The starting design was a nanobody modelled against a DUF4262 domain-containing protein.

Target sequence: MVPEDEIGPGFAYTIGLSHTHGASELAMFGLDVHAMHRMLNRLGAKSAAGTVLTEGQRHSDVADGHQVALRQVDLRWYRTFFGKAIGFYRRPPFPVSQVAWPDVDDRFHWEEQAEEGHRESQPQLWLPPSEHPVGTWTAEL

Starting nanobody: QLQLVESGGGLVQAGGSMRLSCAASRNIVGFDVGWHRQAPGKQRELVAYISDGGTYYADSVKGRFTISRDNTKNTVYLQMNSLKVEDTAVYYCAALDKYEFTYYWGQGTQVTVSS

The predicted pose of the binder on its target:
Amino acid sequence: MVPEDEIGPGFAYTIGLSHTHGASELAMFGLDVHAMHRMLNRLGAKSAAGTVLTEGQRHSDVADGHQVALRQVDLRWYRTFFGKAIGFYRRPPFPVSQVAWPDVDDRFHWEEQAEEGHRESQPQLWLPPSEHPVGTWTAEL
Amino acid sequence: QLQLVESGGGLVQAGGSMRLSCAASRNIVGFDVGWHRQAPGKQRELVAYISDGGTYYADSVKGRFTISRDNTKNTVYLQMNSLKVEDTAVYYCAALDKYEFTYYWGQGTQVTVSS
């Protein structure tokens, strides 16, 4: 069960997994908010059942027919996207993992072979903001 | 349960124009839709893509191809101008349902550009 979370245009994240289960919070970008909630809930349920979610993992039981990938969020993005979680925990850093979804050929947006149109669908929050490509997710920073 | 049907392909002379259509069996508002192509002996490549965030074009077609959508007809178009022999390929429509996270493919339509 993923607690209710902050919803913005094209992103969602959990608040409470670290408090309740000692686990990473999860963030997802670029899909409809209800689809993202369903996938975050599936991952959150795995975490609540004892699965440790860490950087670099792929999970095939979250998105039908495709894997999702976990990437650890650089803490310098926290004020940009995770303000409610900062307020809730009051003691950053709490860990956050970005849950990435692939293009039609199962390539992720950071991979060289990924479809070019897919690269702007999601940010690369494991990179510090100073190293992040300029684009949709950095246009107003 | 989404069906995509491409149409509008055929034989055209270099320098000519052609419009491809991708008709969806139901409402695709908010879906991302891409046109891909596969030339003989080559890997499939994305040609053009339309999403709520805008459009994308491969460098090889920028300025010559235009993707657009008509939500009242559940159809996405690819207008291809100034066609070149290297544009010869089977063109496929693919859609991402961002509400259910599901990818769909059409069957393809052949485009042959003669010199």

Residues are numbered sequentially along each chain, not by an antibody scheme. The nanobody's CDR3 loop lay across a mixed surface that included target L31, R38, M39, H66 and the loop from W101 to V104. CDR2 rested on target E116 and G117, while the framework reached target V104, D105 and E115. All structures and binding effects described here were computed, and only experiments could confirm them.

Each variant was made from, and compared with, the best design so far, called the template.

## Variant 1: Y103W

The CDR3 change Y103W gave a far poorer predicted binder. The tyrosine had rested against target H66, D103 and V104 and hydrogen-bonded to the backbone of target P102. With tryptophan, the nanobody could not be placed reliably. The indole lacks a hydroxyl and may have been too broad for this site.

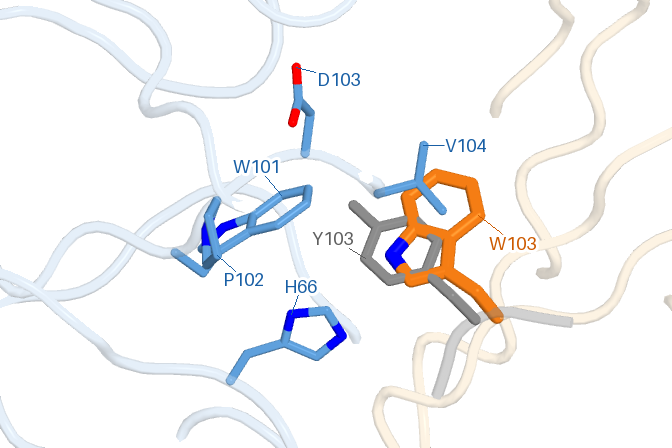
Y103W beside target H66 and W101 to V104, with the old side chain gray, the new one orange and target residues blue. Throughout, dashed lines are the polar contacts of just the one model drawn; a bond that most other predictions lack is treated as absent in the text.

## Variant 2: F101R

F101R, also in CDR3, was computed to be strongly unfavorable. The phenylalanine had sat among target L31, M39, A63, H66 and W101, and no dependable binding mode emerged with arginine. This largely nonpolar pocket probably offered little compensation for stripping water from a charged group.

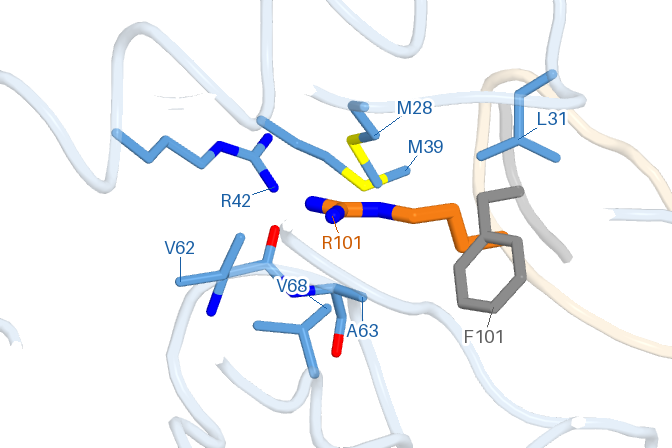
F101R overlaid on the template's pose, near target L31, M39, R42 and A63.

## Variant 3: Y99A

Trimming a CDR3 ring with Y99A left predicted binding about the same, and the change was not kept. Alanine still touched target D32 and preserved the hydrogen bond to target R38. That bond came from the binder's backbone, which may explain why the ring was dispensable.

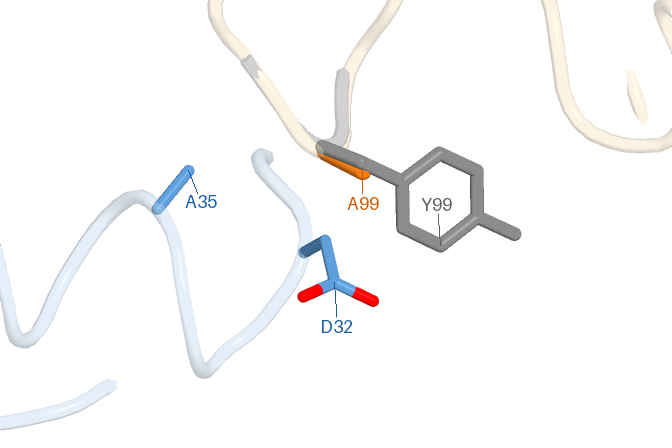
Y99A beside target D32 and A35.

## Variant 4: E100W

With E100W, the nanobody became a much poorer predicted binder. This CDR3 glutamate had formed a salt bridge with R38 on a target helix, whereas the tryptophan variant had no well-defined position on the target. The change removed a charge and added bulk at once, so this comparison could not separate the two effects.

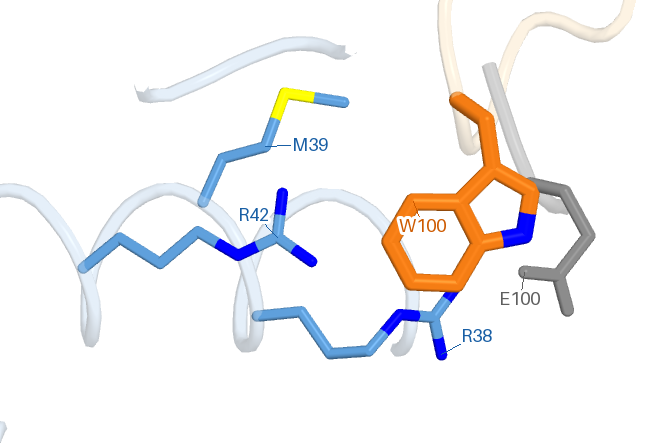
E100W overlaid on the template's pose, near target R38, M39 and R42.

## Variant 5: Y56V

In CDR2, Y56V was computed to be favorable. Tyrosine had leaned on target E116, and valine met both E116 and the adjacent G117. Glycine leaves the surface of a helix open to close approach, and a short, branched side chain may have fitted there more neatly than a long ring. This variant became the template.

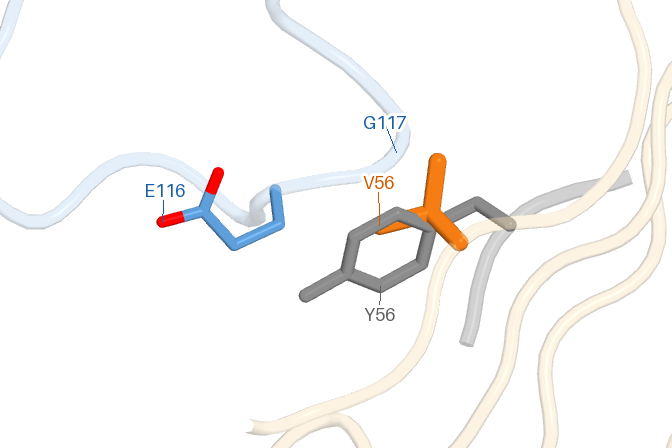
Y56V beside target E116 and G117.

## Variant 6: Y103W

Repeated on the V56 template, Y103W again produced a far poorer predicted binder. The tyrosine's packing against target H66, D103 and V104 and its bond to the P102 backbone gave way to an uncertain complex. The improvement in CDR2 had apparently made this site no more accommodating.

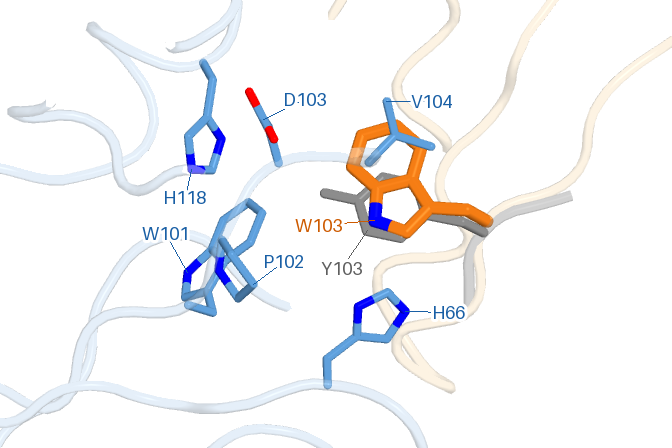
Y103W beside target H66, W101 to V104 and H118.

## Variant 7: F101R

F101R on the same template was computed to be highly unfavorable. The phenyl ring had still occupied the pocket around target L31, M39 and W101, and arginine again left the nanobody's placement unresolved. Its aliphatic stem seemed a poor substitute for a wholly nonpolar ring.

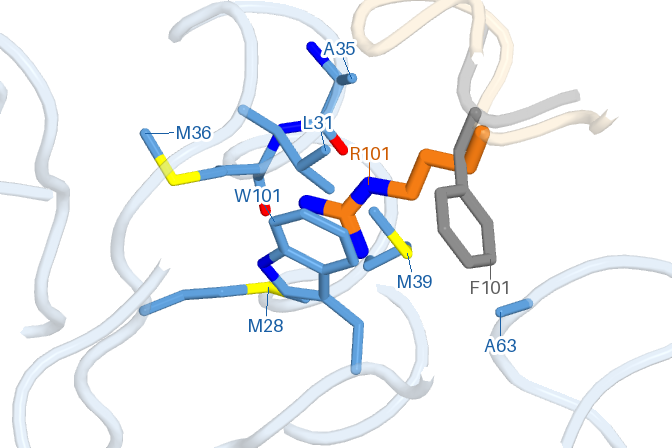
F101R overlaid on the template's pose, near target L31, M39, A63 and W101.

## Variant 8: G53L

Adding a side chain in CDR2 through G53L yielded a better predicted binder. Glycine had made no lasting contact, but leucine reached target E120. Although glutamate ends in a charge, its methylene groups offer a surface for nonpolar packing, a plausible source of the gain. Elsewhere, binder K98 lost its hydrogen bond to the backbone of target G30. L53 joined V56 in the template.

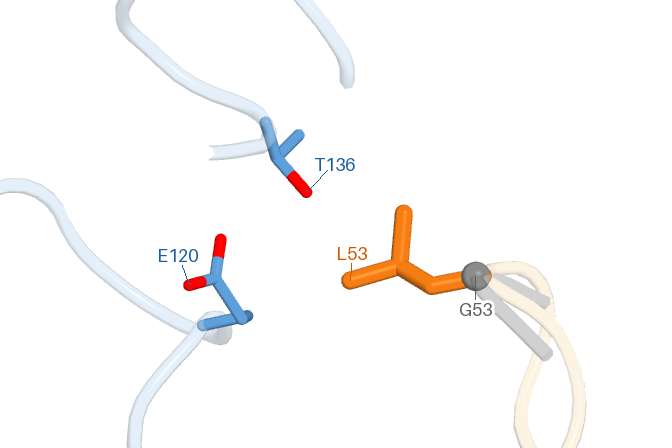
G53L beside target E120 and T136.

## Variant 9: V56G

V56G was computed to be very unfavorable. Valine had covered target E116 and G117, while glycine held no consistent contact, and a new contact between binder L53 and target T136 did not make up the difference. The benefit of shrinking position 56 thus had a limit, probably because some side chain was needed to reach the helix. Glycine may also have loosened the local backbone.

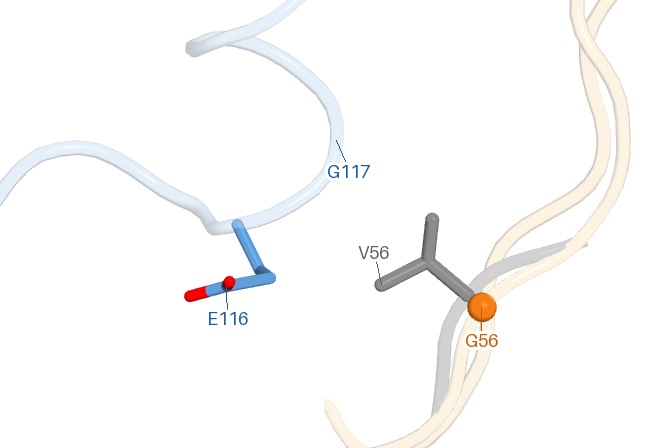
V56G beside target E116 and G117.

## Variant 10: Y103W

With both L53 and V56 present, the Y103W variant remained a much poorer predicted binder. In this template the tyrosine hydrogen-bonded to the backbones of target P102 and V104 while retaining its packing. Tryptophan once more gave no trustworthy arrangement, and the same result on different templates pointed to a local mismatch.

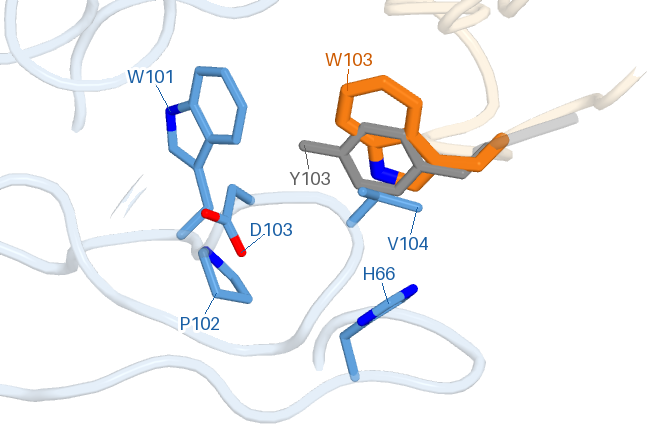
Y103W beside target H66 and W101 to V104.

## Variant 11: K98L

A far poorer predicted binder resulted from K98L in CDR3. Lysine had lain against target L31, with its backbone hydrogen-bonded to that of target D32; the leucine variant could not be positioned with confidence. Leucine could in principle make both contacts, so they did not explain the loss. Lysine's charge or unbranched shape may have mattered beside the acidic D32.

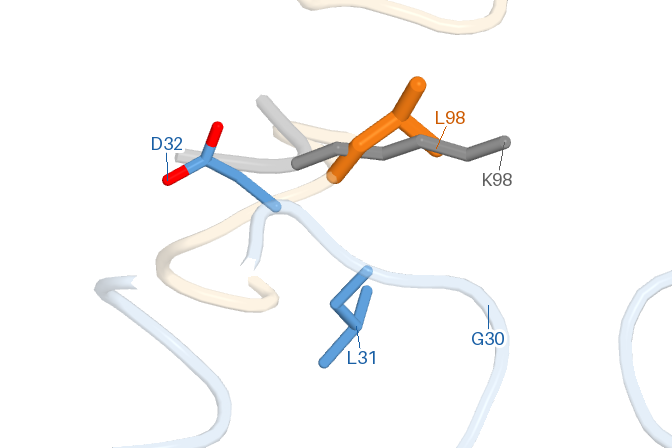
K98L overlaid on the template's pose, near target G30, L31 and D32.

## Variant 12: L53D

The CDR2 change L53D was computed to be strongly unfavorable. Leucine had rested on target E120, and with aspartate no reliable complex was obtained. Exchanging a nonpolar group for a carboxylate next to a glutamate probably both removed packing and introduced repulsion.

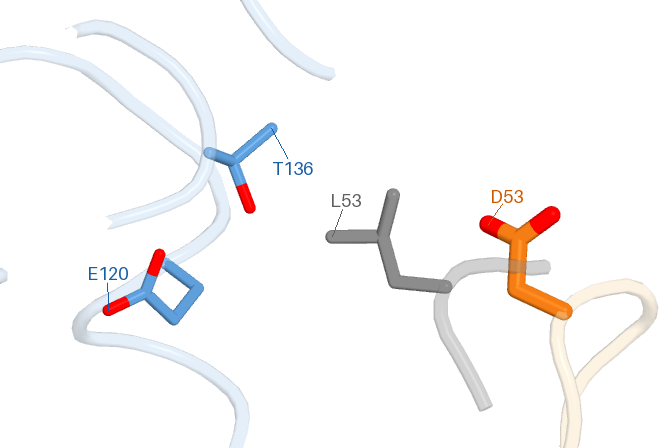
L53D beside target E120 and T136.

## Variant 13: Y99L

Y99L was computed to be roughly neutral, and the template kept its tyrosine. Leucine retained the contact with target D32 and the backbone bond to target R38, and also touched target H34. Binder L46 gained a contact with target E116, while binder E100 lost its salt bridge to R38. Unless the new contacts offset that loss, the bridge contributed little, which suggested that bulk had played a part in the E100W result.

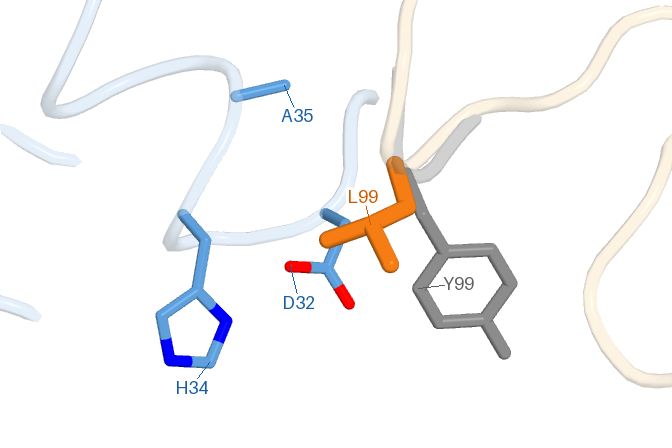
Y99L beside target D32, H34 and A35.

## Variant 14: Y103F

Removing only a hydroxyl, Y103F made a poorer predicted binder, though the drop was smaller than with tryptophan. The ring still met target H66, D103 and V104, but the hydrogen bonds to the P102 and V104 backbones disappeared. Binder F101 picked up a contact with target P102. Because the packing survived, the comparison suggested that the hydroxyl itself contributed by satisfying polar groups in the target loop.

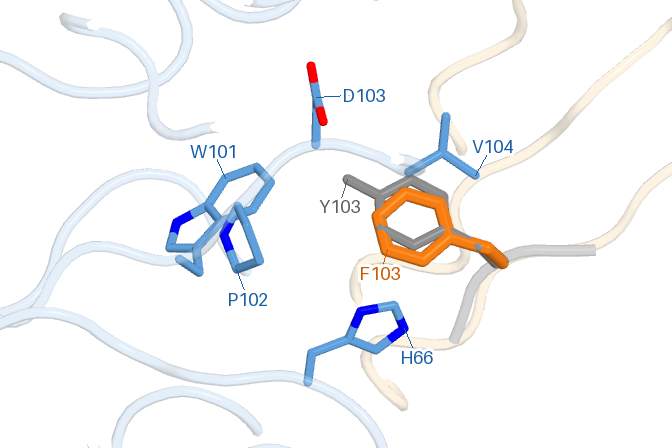
Y103F beside target H66 and W101 to V104.

## Variant 15: F101G

F101G was computed to be highly unfavorable. The ring had contacted target L31, M39, A63, H66, W101 and its surrounding pocket was left unfilled by glycine in a complex that could no longer be modelled convincingly. Since this change introduced no charge, the position appeared to need nonpolar bulk in its own right.

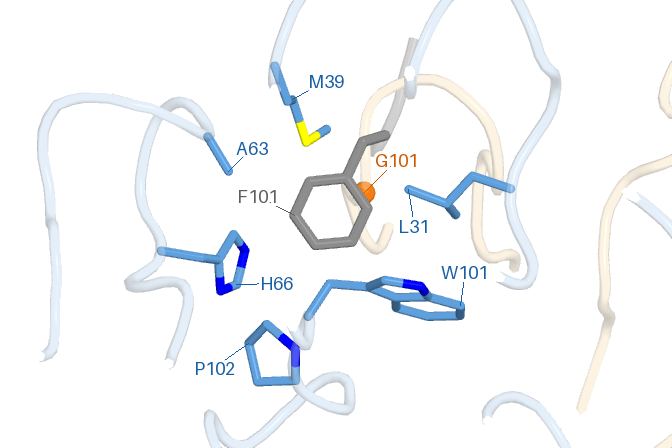
F101G overlaid on the template's pose, near target L31, M39, A63, H66, W101 and P102.

## Variant 16: E100W

On the template carrying L53 and V56, E100W again gave a far poorer predicted binder. The ion pair with target R38 was removed, and the nanobody's orientation became uncertain. As Y99L had shed that pair without a clear penalty, poor accommodation of the indole was a plausible additional cause.

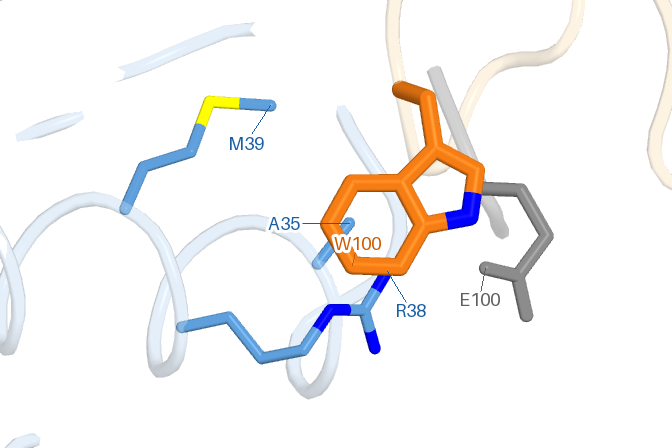
E100W overlaid on the template's pose, near target A35, R38 and M39.

## Variant 17: Y103A

Cutting the side chain to a methyl group, Y103A was computed to be very unfavorable. It removed both the ring that met target H66, D103 and V104 and the hydroxyl, leaving no credible binding mode. The penalty exceeded that of Y103F, implying that the ring contributed beyond the hydrogen bonds.

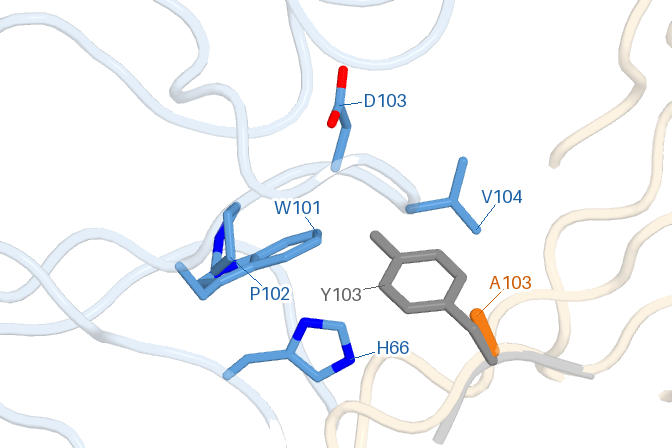
Y103A overlaid on the template's pose, near target H66 and W101 to V104.

## Variant 18: T102R

The CDR3 change T102R produced a better predicted binder and was kept. Threonine, between binder F101 and Y103, had made no persistent contact, whereas arginine formed a salt bridge with target D64. Its length presumably let it reach the carboxylate while both neighboring rings stayed seated. Arginine had a complementary charge here, which the pocket around binder position 101 had lacked.

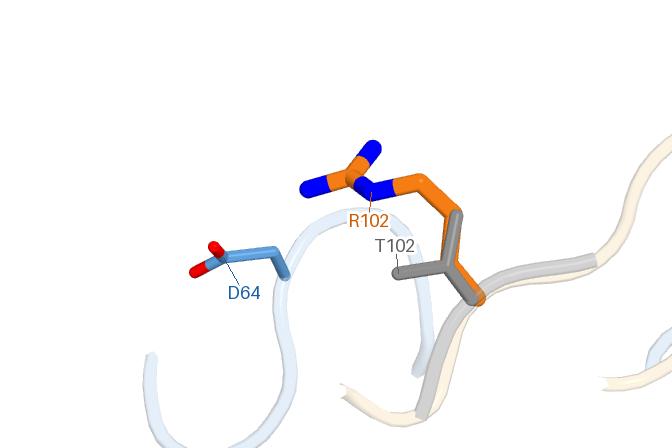
T102R beside target D64.

## The final design

The best design carried Y56V, G53L and T102R. It was a far better predicted binder than the start, and its interface was modelled with confidence.

Final sequence: QLQLVESGGGLVQAGGSMRLSCAASRNIVGFDVGWHRQAPGKQRELVAYISDLGTVYADSVKGRFTISRDNTKNTVYLQMNSLKVEDTAVYYCAALDKYEFRYYWGQGTQVTVSS

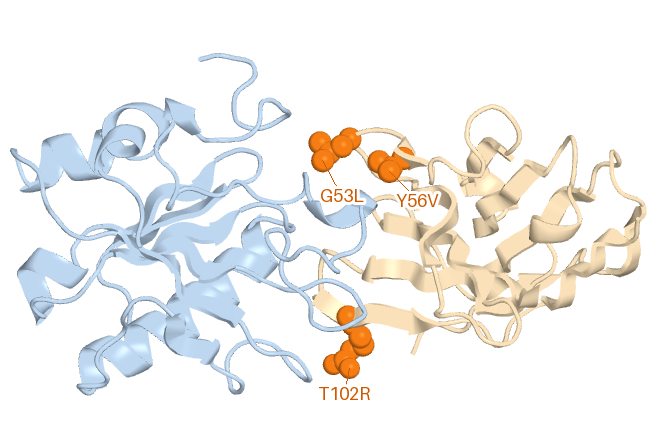
The final complex, with the target pale blue, the binder pale orange and binder L53, V56 and R102 as orange spheres.

## What the target favored

The predictions favored an interface built on two aromatic CDR3 residues: phenylalanine at 101 in the pocket around target L31, M39 and W101, and tyrosine at 103, supplying both a ring and a hydrogen bond to the target backbone. Around them, the preferred binder residues were lysine at 98, glutamate at 100 facing target R38, and arginine at 102 paired with target D64. Binder position 99 accepted tyrosine, alanine or leucine. In CDR2, aliphatic side chains fared best, with leucine at 53 against target E120 and valine at 56 against target E116.

The computed results argued against arginine or glycine at binder position 101, any of the tested replacements for Y103, tryptophan at 100 and leucine at 98. In CDR2, they argued against removing the side chain at 56 or placing an acid at 53, beside the target's own negative charge.